# Substitutions in a nanobody modelled against a *Proteus mirabilis* receptor

The starting design was a 125-residue nanobody, modelled against a patch of loops and helix on a tripartite tricarboxylate transporter family receptor from *Proteus mirabilis*. All structures and binding effects described here were computed, not measured. Residues are numbered sequentially along each chain, without an antibody numbering scheme.

Target sequence: MTNLTYQDYTPITRLAVIYGGLQVAKSSPFNNAQEIIDYAKANPGKLKASGSGLNSIWHLNNIGMLRAAGLPDNAIRFIPSQGASAALQELASGGVDIVTSSLGEADSMVKAGLVKHMAIMSNEKSAFYPDVPLFKEATGYDWDLQAWEYVSCP

Starting nanobody: QVQLQESGGGLVQPGGSLRLSCAASGFTGIINAMGWFRQAPGKEREFVAASLAVRGTTNYADSVKGRFTISTDNAKNTVYLQMNSLNSGDTAVYYCAATRDRVDDMGLPSEYDYWGQGTQVTVSS

In the binder's CDR1, Thr28 hydrogen-bonded to the target's Lys48 and Gly94, Ile30 lay against its Phe30, Tyr39 and Leu47, and Asn32 rested on its Pro29. From CDR2, Val54 met the target's Pro29, Phe30 and Glu35, while Arg55 formed a salt bridge with Glu35. Framework residues Asn74 and Asn77 hydrogen-bonded to the target's Lys46, and Asn74 also to its Asn43. From CDR3, Arg100 reached the target's Gly94, and Asp101 and Arg102 met the loop around its Ser27. Each mutant was made from, and compared with, the best design so far, called the parent sequence.

## 1. Arg102 to Gly

Owing to the substitution of Arg102 to Gly in CDR3, the complex was predicted to weaken greatly. The arginine had hydrogen-bonded to the target's Asn31 and the backbone of Ser27 and Ser28, despite lying near the like-charged Lys116. The mutant had no reliable pose, perhaps because glycine removed the side-chain donors and loosened the loop.

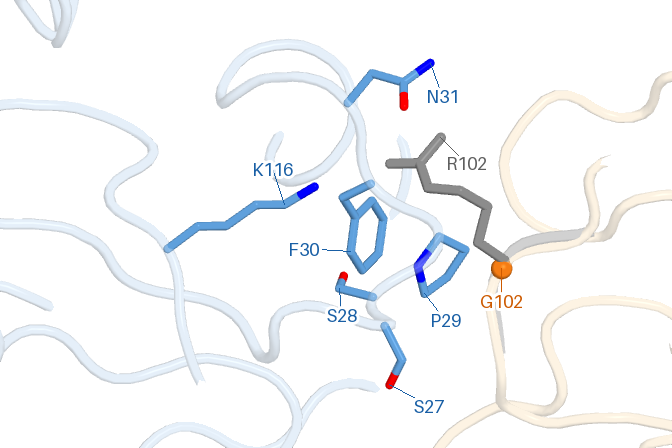
Arg102 to Gly, overlaid on the parent pose near the target's Ser27, Ser28 and Asn31, with the old side chain gray, the new residue orange and target residues blue. These views use one predicted model apiece and draw its polar contacts as dashes; the text counts only contacts that most of the models share.

## 2. Gly29 to Val

Gly29 to Val, within the binder's CDR1, strongly disfavored predicted binding. Glycine had only grazed the target's Gly94 and Asp97, and the valine mutant could not be placed with confidence. A branched, nonpolar side chain may have suited neither the loop's conformation nor the nearby carboxylate.

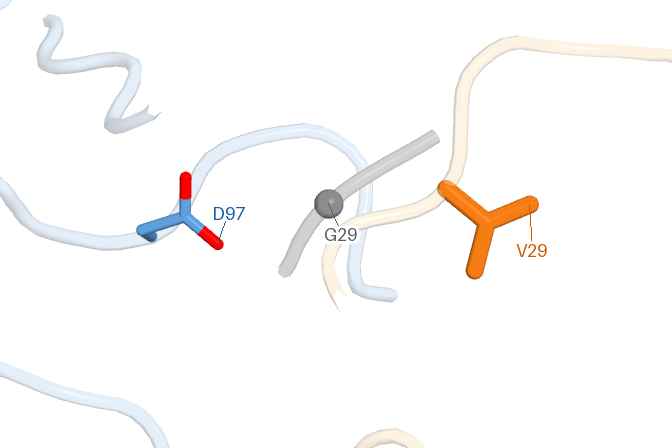
Gly29 to Val, overlaid on the parent pose beside the target's Asp97.

## 3. Thr28 to Ser and Gly29 to Asn

In this model, Thr28 to Ser with Gly29 to Asn appeared to leave the binder far worse at binding the target. No dependable pose emerged. Serine could in principle have kept the threonine's hydrogen bonds to the target's Lys48 and Gly94, while asparagine added bulk near Asp97, but the two effects could not be separated.

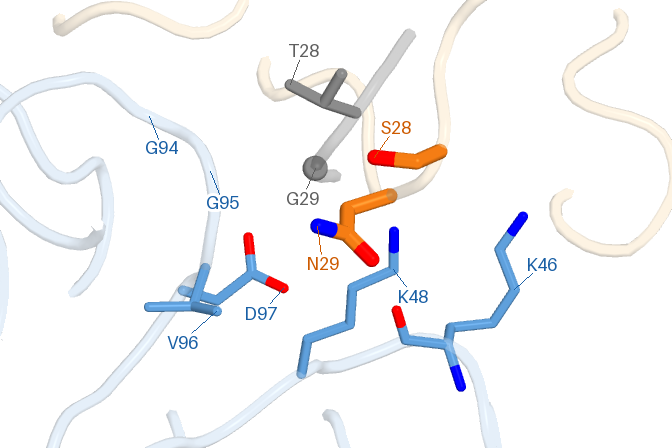
Thr28 to Ser and Gly29 to Asn, overlaid on the parent pose near the target's Lys48, Gly94 and Asp97.

## 4. Ile30 to Lys and Arg102 to Ala

With Ile30 to Lys and Arg102 to Ala, the computed complex weakened severely. Its geometry became uncertain. Lysine brought a charge to the position that had faced the target's Phe30, Tyr39 and Leu47, and alanine lacked the arginine's hydrogen-bonding tip. Either could have been responsible.

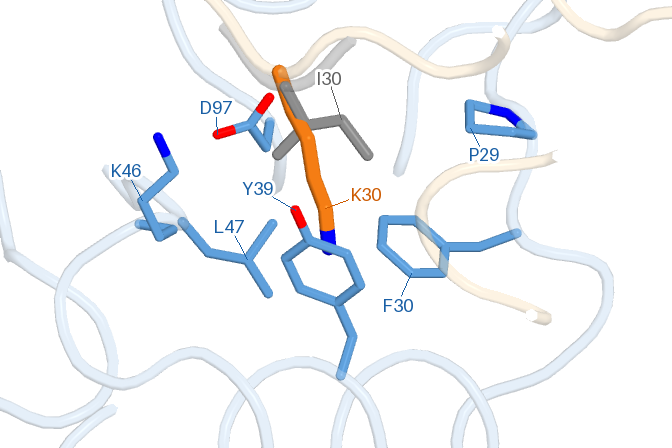
Ile30 to Lys, overlaid on the parent pose among the target's Phe30, Tyr39 and Leu47.

## 5. Arg102 to Leu

Arg102 to Leu, within the binding region, heavily disfavored modelled binding. Leucine offered bulk but no polar group for the target's Ser28 backbone or Asn31, and no convincing pose was found. Together with the glycine mutant, this suggested that the position needed arginine's reach and polarity.

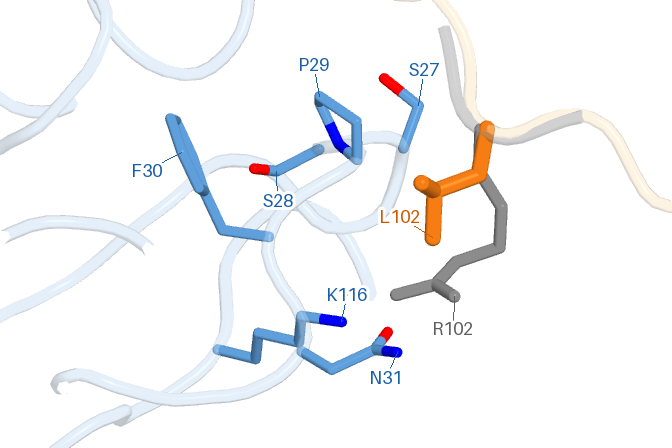
Arg102 to Leu, overlaid on the parent pose near the target's Ser27, Ser28 and Asn31.

## 6. Ile30 to Asp

In this model, Ile30 to Asp left the binder much worse at binding. Isoleucine had covered the target's Phe30, Tyr39 and Leu47, with its backbone bonded to Asp97. The mutant lacked a settled pose, probably because burying a carboxylate on a hydrophobic patch, close to another acid, is costly.

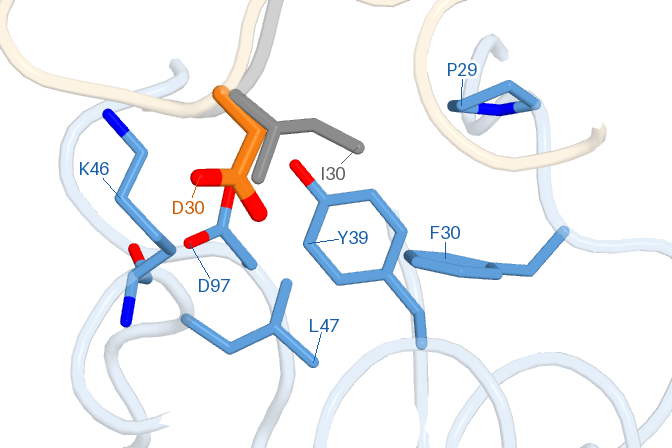
Ile30 to Asp, overlaid on the parent pose among the target's Phe30, Tyr39, Leu47 and Asp97.

## 7. Gly29 to Arg

Owing to Gly29 to Arg, the complex was predicted to strengthen. Where glycine had made only glancing contact, arginine lay against the target's Gly94, Val96 and Asp97. The binder's Ile30 also gained packing against Asp97, although its Arg55 lost a hydrogen bond to the target's Pro29 backbone. Unlike valine, arginine is unbranched near the backbone and carries a charge complementary to Asp97, which may explain the difference. This mutant became the parent sequence.

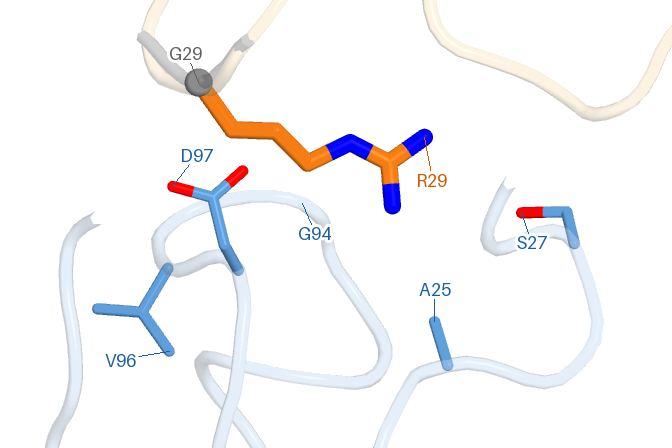
Gly29 to Arg beside the target's Gly94, Val96 and Asp97.

## 8. Arg29 to Gln and Asp101 to Arg

Arg29 to Gln and Asp101 to Arg, in CDR1 and CDR3, together strongly disfavored predicted binding. Glutamine kept the arginine's packing and added a hydrogen bond to the target's Val96 backbone, and the binder's Arg55 regained its bond to the target's Pro29. Arg101, however, only brushed the target's Ser27, to which aspartate had hydrogen-bonded. That loss, the altered charges, or both may have outweighed the gains.

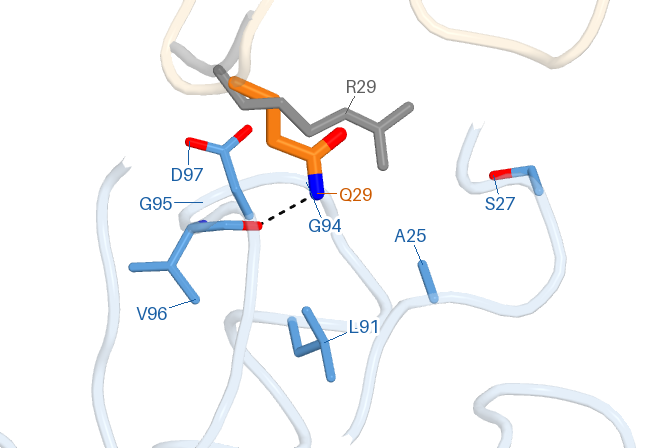
Arg29 to Gln beside the target's Gly94, Val96 and Asp97.

## 9. Arg55 to Thr

In this model, Arg55 to Thr in CDR2 appeared to leave the binder worse at binding. The salt bridge with the target's Glu35 gave way to a marginal contact, suggesting that this acid was better served by a long, positively charged partner.

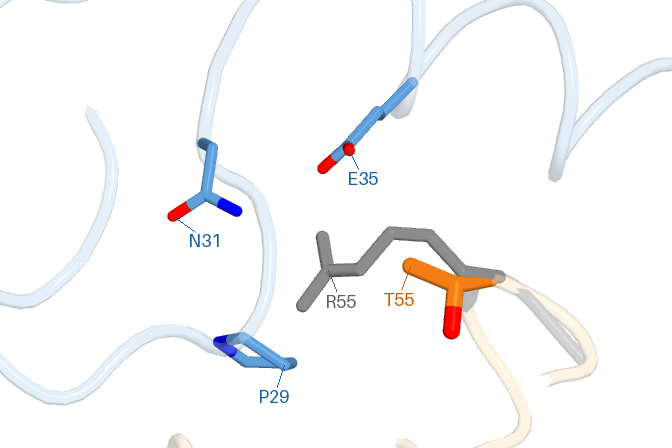
Arg55 to Thr near the target's Pro29, Asn31 and Glu35.

## 10. Arg55 to Lys and Arg102 to Val

Owing to Arg55 to Lys and Arg102 to Val, the modelled complex weakened sharply. No trustworthy pose remained. Lysine preserved the charge facing the target's Glu35, whereas valine could not replace the side-chain hydrogen bonds to the loop from Ser28 to Asn31. The earlier mutants made position 102 the likelier cause, though lysine was not tested alone.

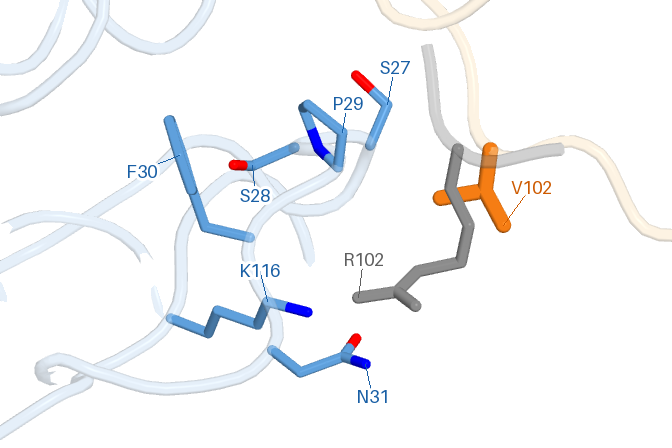
Arg102 to Val, overlaid on the parent pose near the target's Ser28, Phe30 and Asn31.

## 11. Asp101 to Asn

Asp101 to Asn, within CDR3, disfavored computed binding. Asparagine retained the hydrogen bond and packing with the target's Ser27. Elsewhere, the binder's Arg55 regained its bond to the target's Pro29, and its Asn74 lost that to the target's Asn43. These contacts did not clearly explain the decline, though the missing negative charge may have mattered.

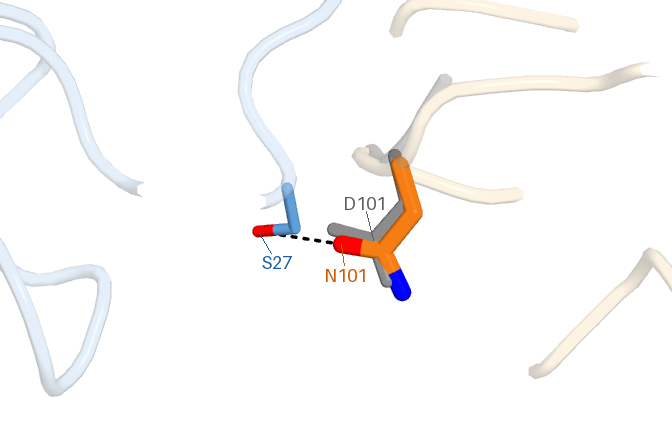
Asp101 to Asn beside the target's Ser27.

## 12. Leu52 to Asp and Pro109 to Glu

In this model, Leu52 to Asp in CDR2 with Pro109 to Glu in CDR3 appeared to leave the binder better at binding. Neither position touched the target consistently before or after, yet the interface shifted. The binder's Arg29 gained a hydrogen bond to the target's Ser27 but left Val96, and its Ala53 settled against the target's Tyr39. The binder's Arg102 now bonded to the target's Pro29 backbone and took over the Glu35 salt bridge from Arg55, while its Arg100 released the target's Gly94.

The two acids presumably acted indirectly, through loop shape or charge balance, and neither could be credited alone. Both were carried forward with Arg29 in the new parent sequence.

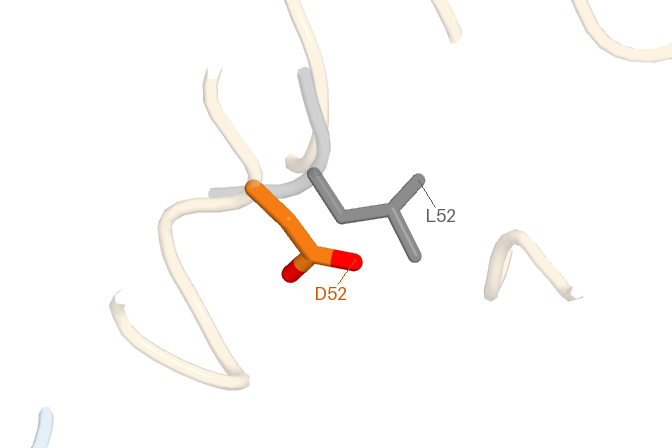
Leu52 to Asp, with no target residue close enough to be drawn.

## 13. Val54 to Met and Arg102 to Asp

With Val54 to Met and Arg102 to Asp, the complex was predicted to weaken greatly. The mutant could not be positioned reliably. Aspartate put a like charge where arginine had paired with the target's Glu35, and methionine may have crowded the valine's site against Pro29, Phe30 and Glu35. Their separate contributions were unknown.

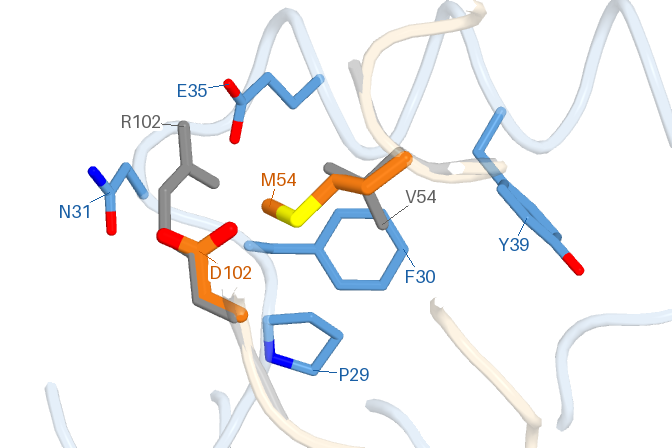
Val54 to Met and Arg102 to Asp, overlaid on the parent pose near the target's Pro29, Phe30 and Glu35.

## 14. Arg29 to Ser and Asn32 to Asp

Arg29 to Ser and Asn32 to Asp, both within CDR1, heavily disfavored modelled binding. The pose was left in doubt. Serine was probably too short to span the target's Ser27 and Asp97 as arginine had, and aspartate placed a charge against its nonpolar Pro29. Either change could have done the harm.

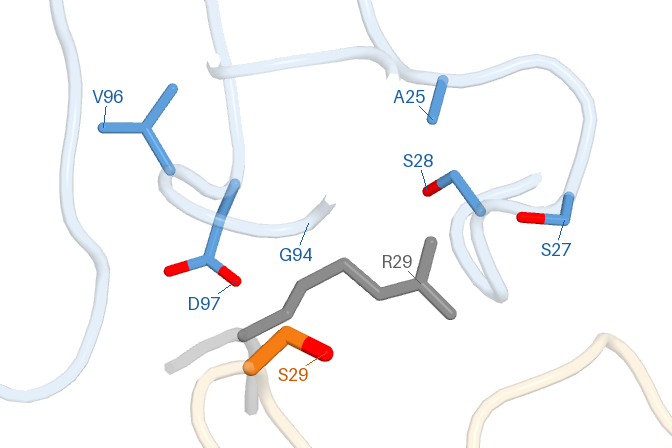
Arg29 to Ser near the target's Ser27 and Asp97.

## 15. Asp101 to Arg

In this model, Asp101 to Arg alone left the binder far worse at binding. No credible pose was obtained, although in this parent the aspartate only skimmed the target's Ser27 and Pro29, so lost contacts were a poor explanation. As asparagine had also fared worse, the acid may have helped organize CDR3 between the binder's Arg100 and Arg102.

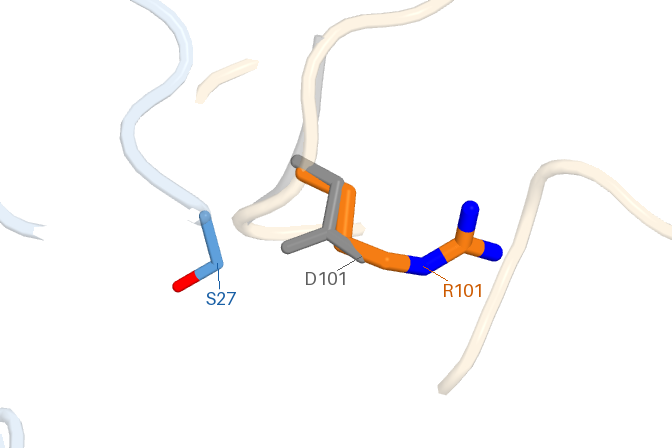
Asp101 to Arg, overlaid on the parent pose beside the target's Ser27.

## 16. Arg29 to Lys and Ile30 to Gly

Owing to Arg29 to Lys and Ile30 to Gly, the computed complex weakened severely. It had no well-defined pose. Lysine kept the positive charge near the target's Asp97, but glycine removed the side chain covering Phe30, Tyr39 and Leu47. That lost packing was a plausible cause, although the pair left the effect of lysine unresolved.

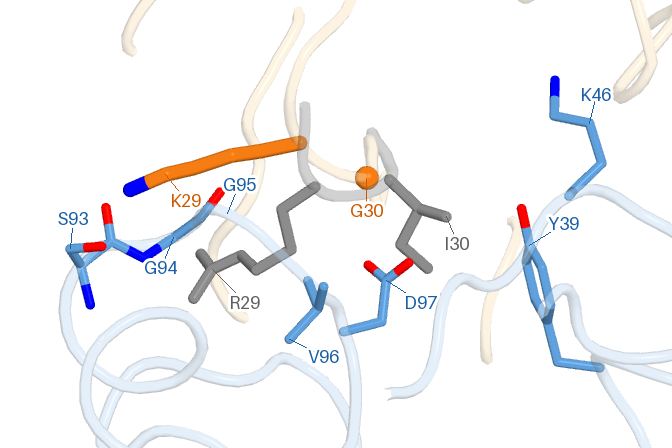
Arg29 to Lys and Ile30 to Gly, overlaid on the parent pose near the target's Tyr39, Gly94 and Asp97.

## The final design and the target's preferences

The best design was mutant 12, which carried Gly29 to Arg, Leu52 to Asp and Pro109 to Glu. It was predicted to bind far better than the starting design, with a confidently modelled interface.

Final nanobody: QVQLQESGGGLVQPGGSLRLSCAASGFTRIINAMGWFRQAPGKEREFVAASDAVRGTTNYADSVKGRFTISTDNAKNTVYLQMNSLNSGDTAVYYCAATRDRVDDMGLESEYDYWGQGTQVTVSS

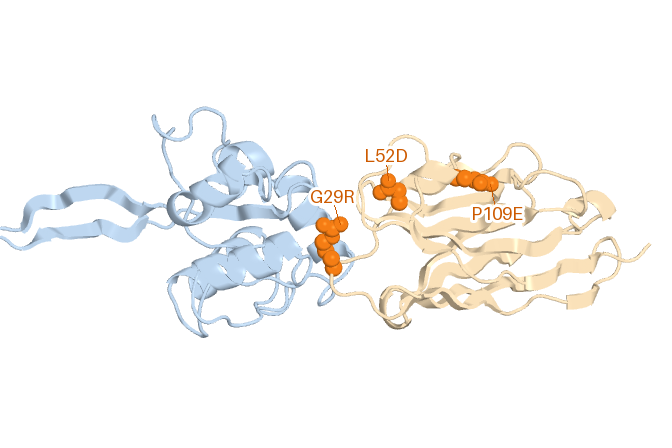
The final complex, with the target pale blue, the binder pale orange and the side chains that differ from the start as orange spheres.

The predictions favored a hydrophobic center flanked by long, basic side chains. At the center, the binder's Ile30 covered the target's Phe30, Tyr39 and Leu47, supported by the compact Ala53 and Val54 of CDR2. On one flank, the binder's Arg29 spanned the target's Ser27 and Asp97. On the other, its Arg102 engaged the target's Pro29, Asn31 and Glu35. The binder's Thr28, Asn74 and Asn77 supplied hydrogen bonds throughout, though none was substituted alone.

The predictions also favored keeping Asp101 and, before the interface shifted, Arg55, and adding the acidic pair at positions 52 and 109 away from the contact surface. They argued against acid at binder position 30, valine at 29, neutral or reversed charge at 101, and replacement of Arg102, since every mutant lacking that arginine fared far worse.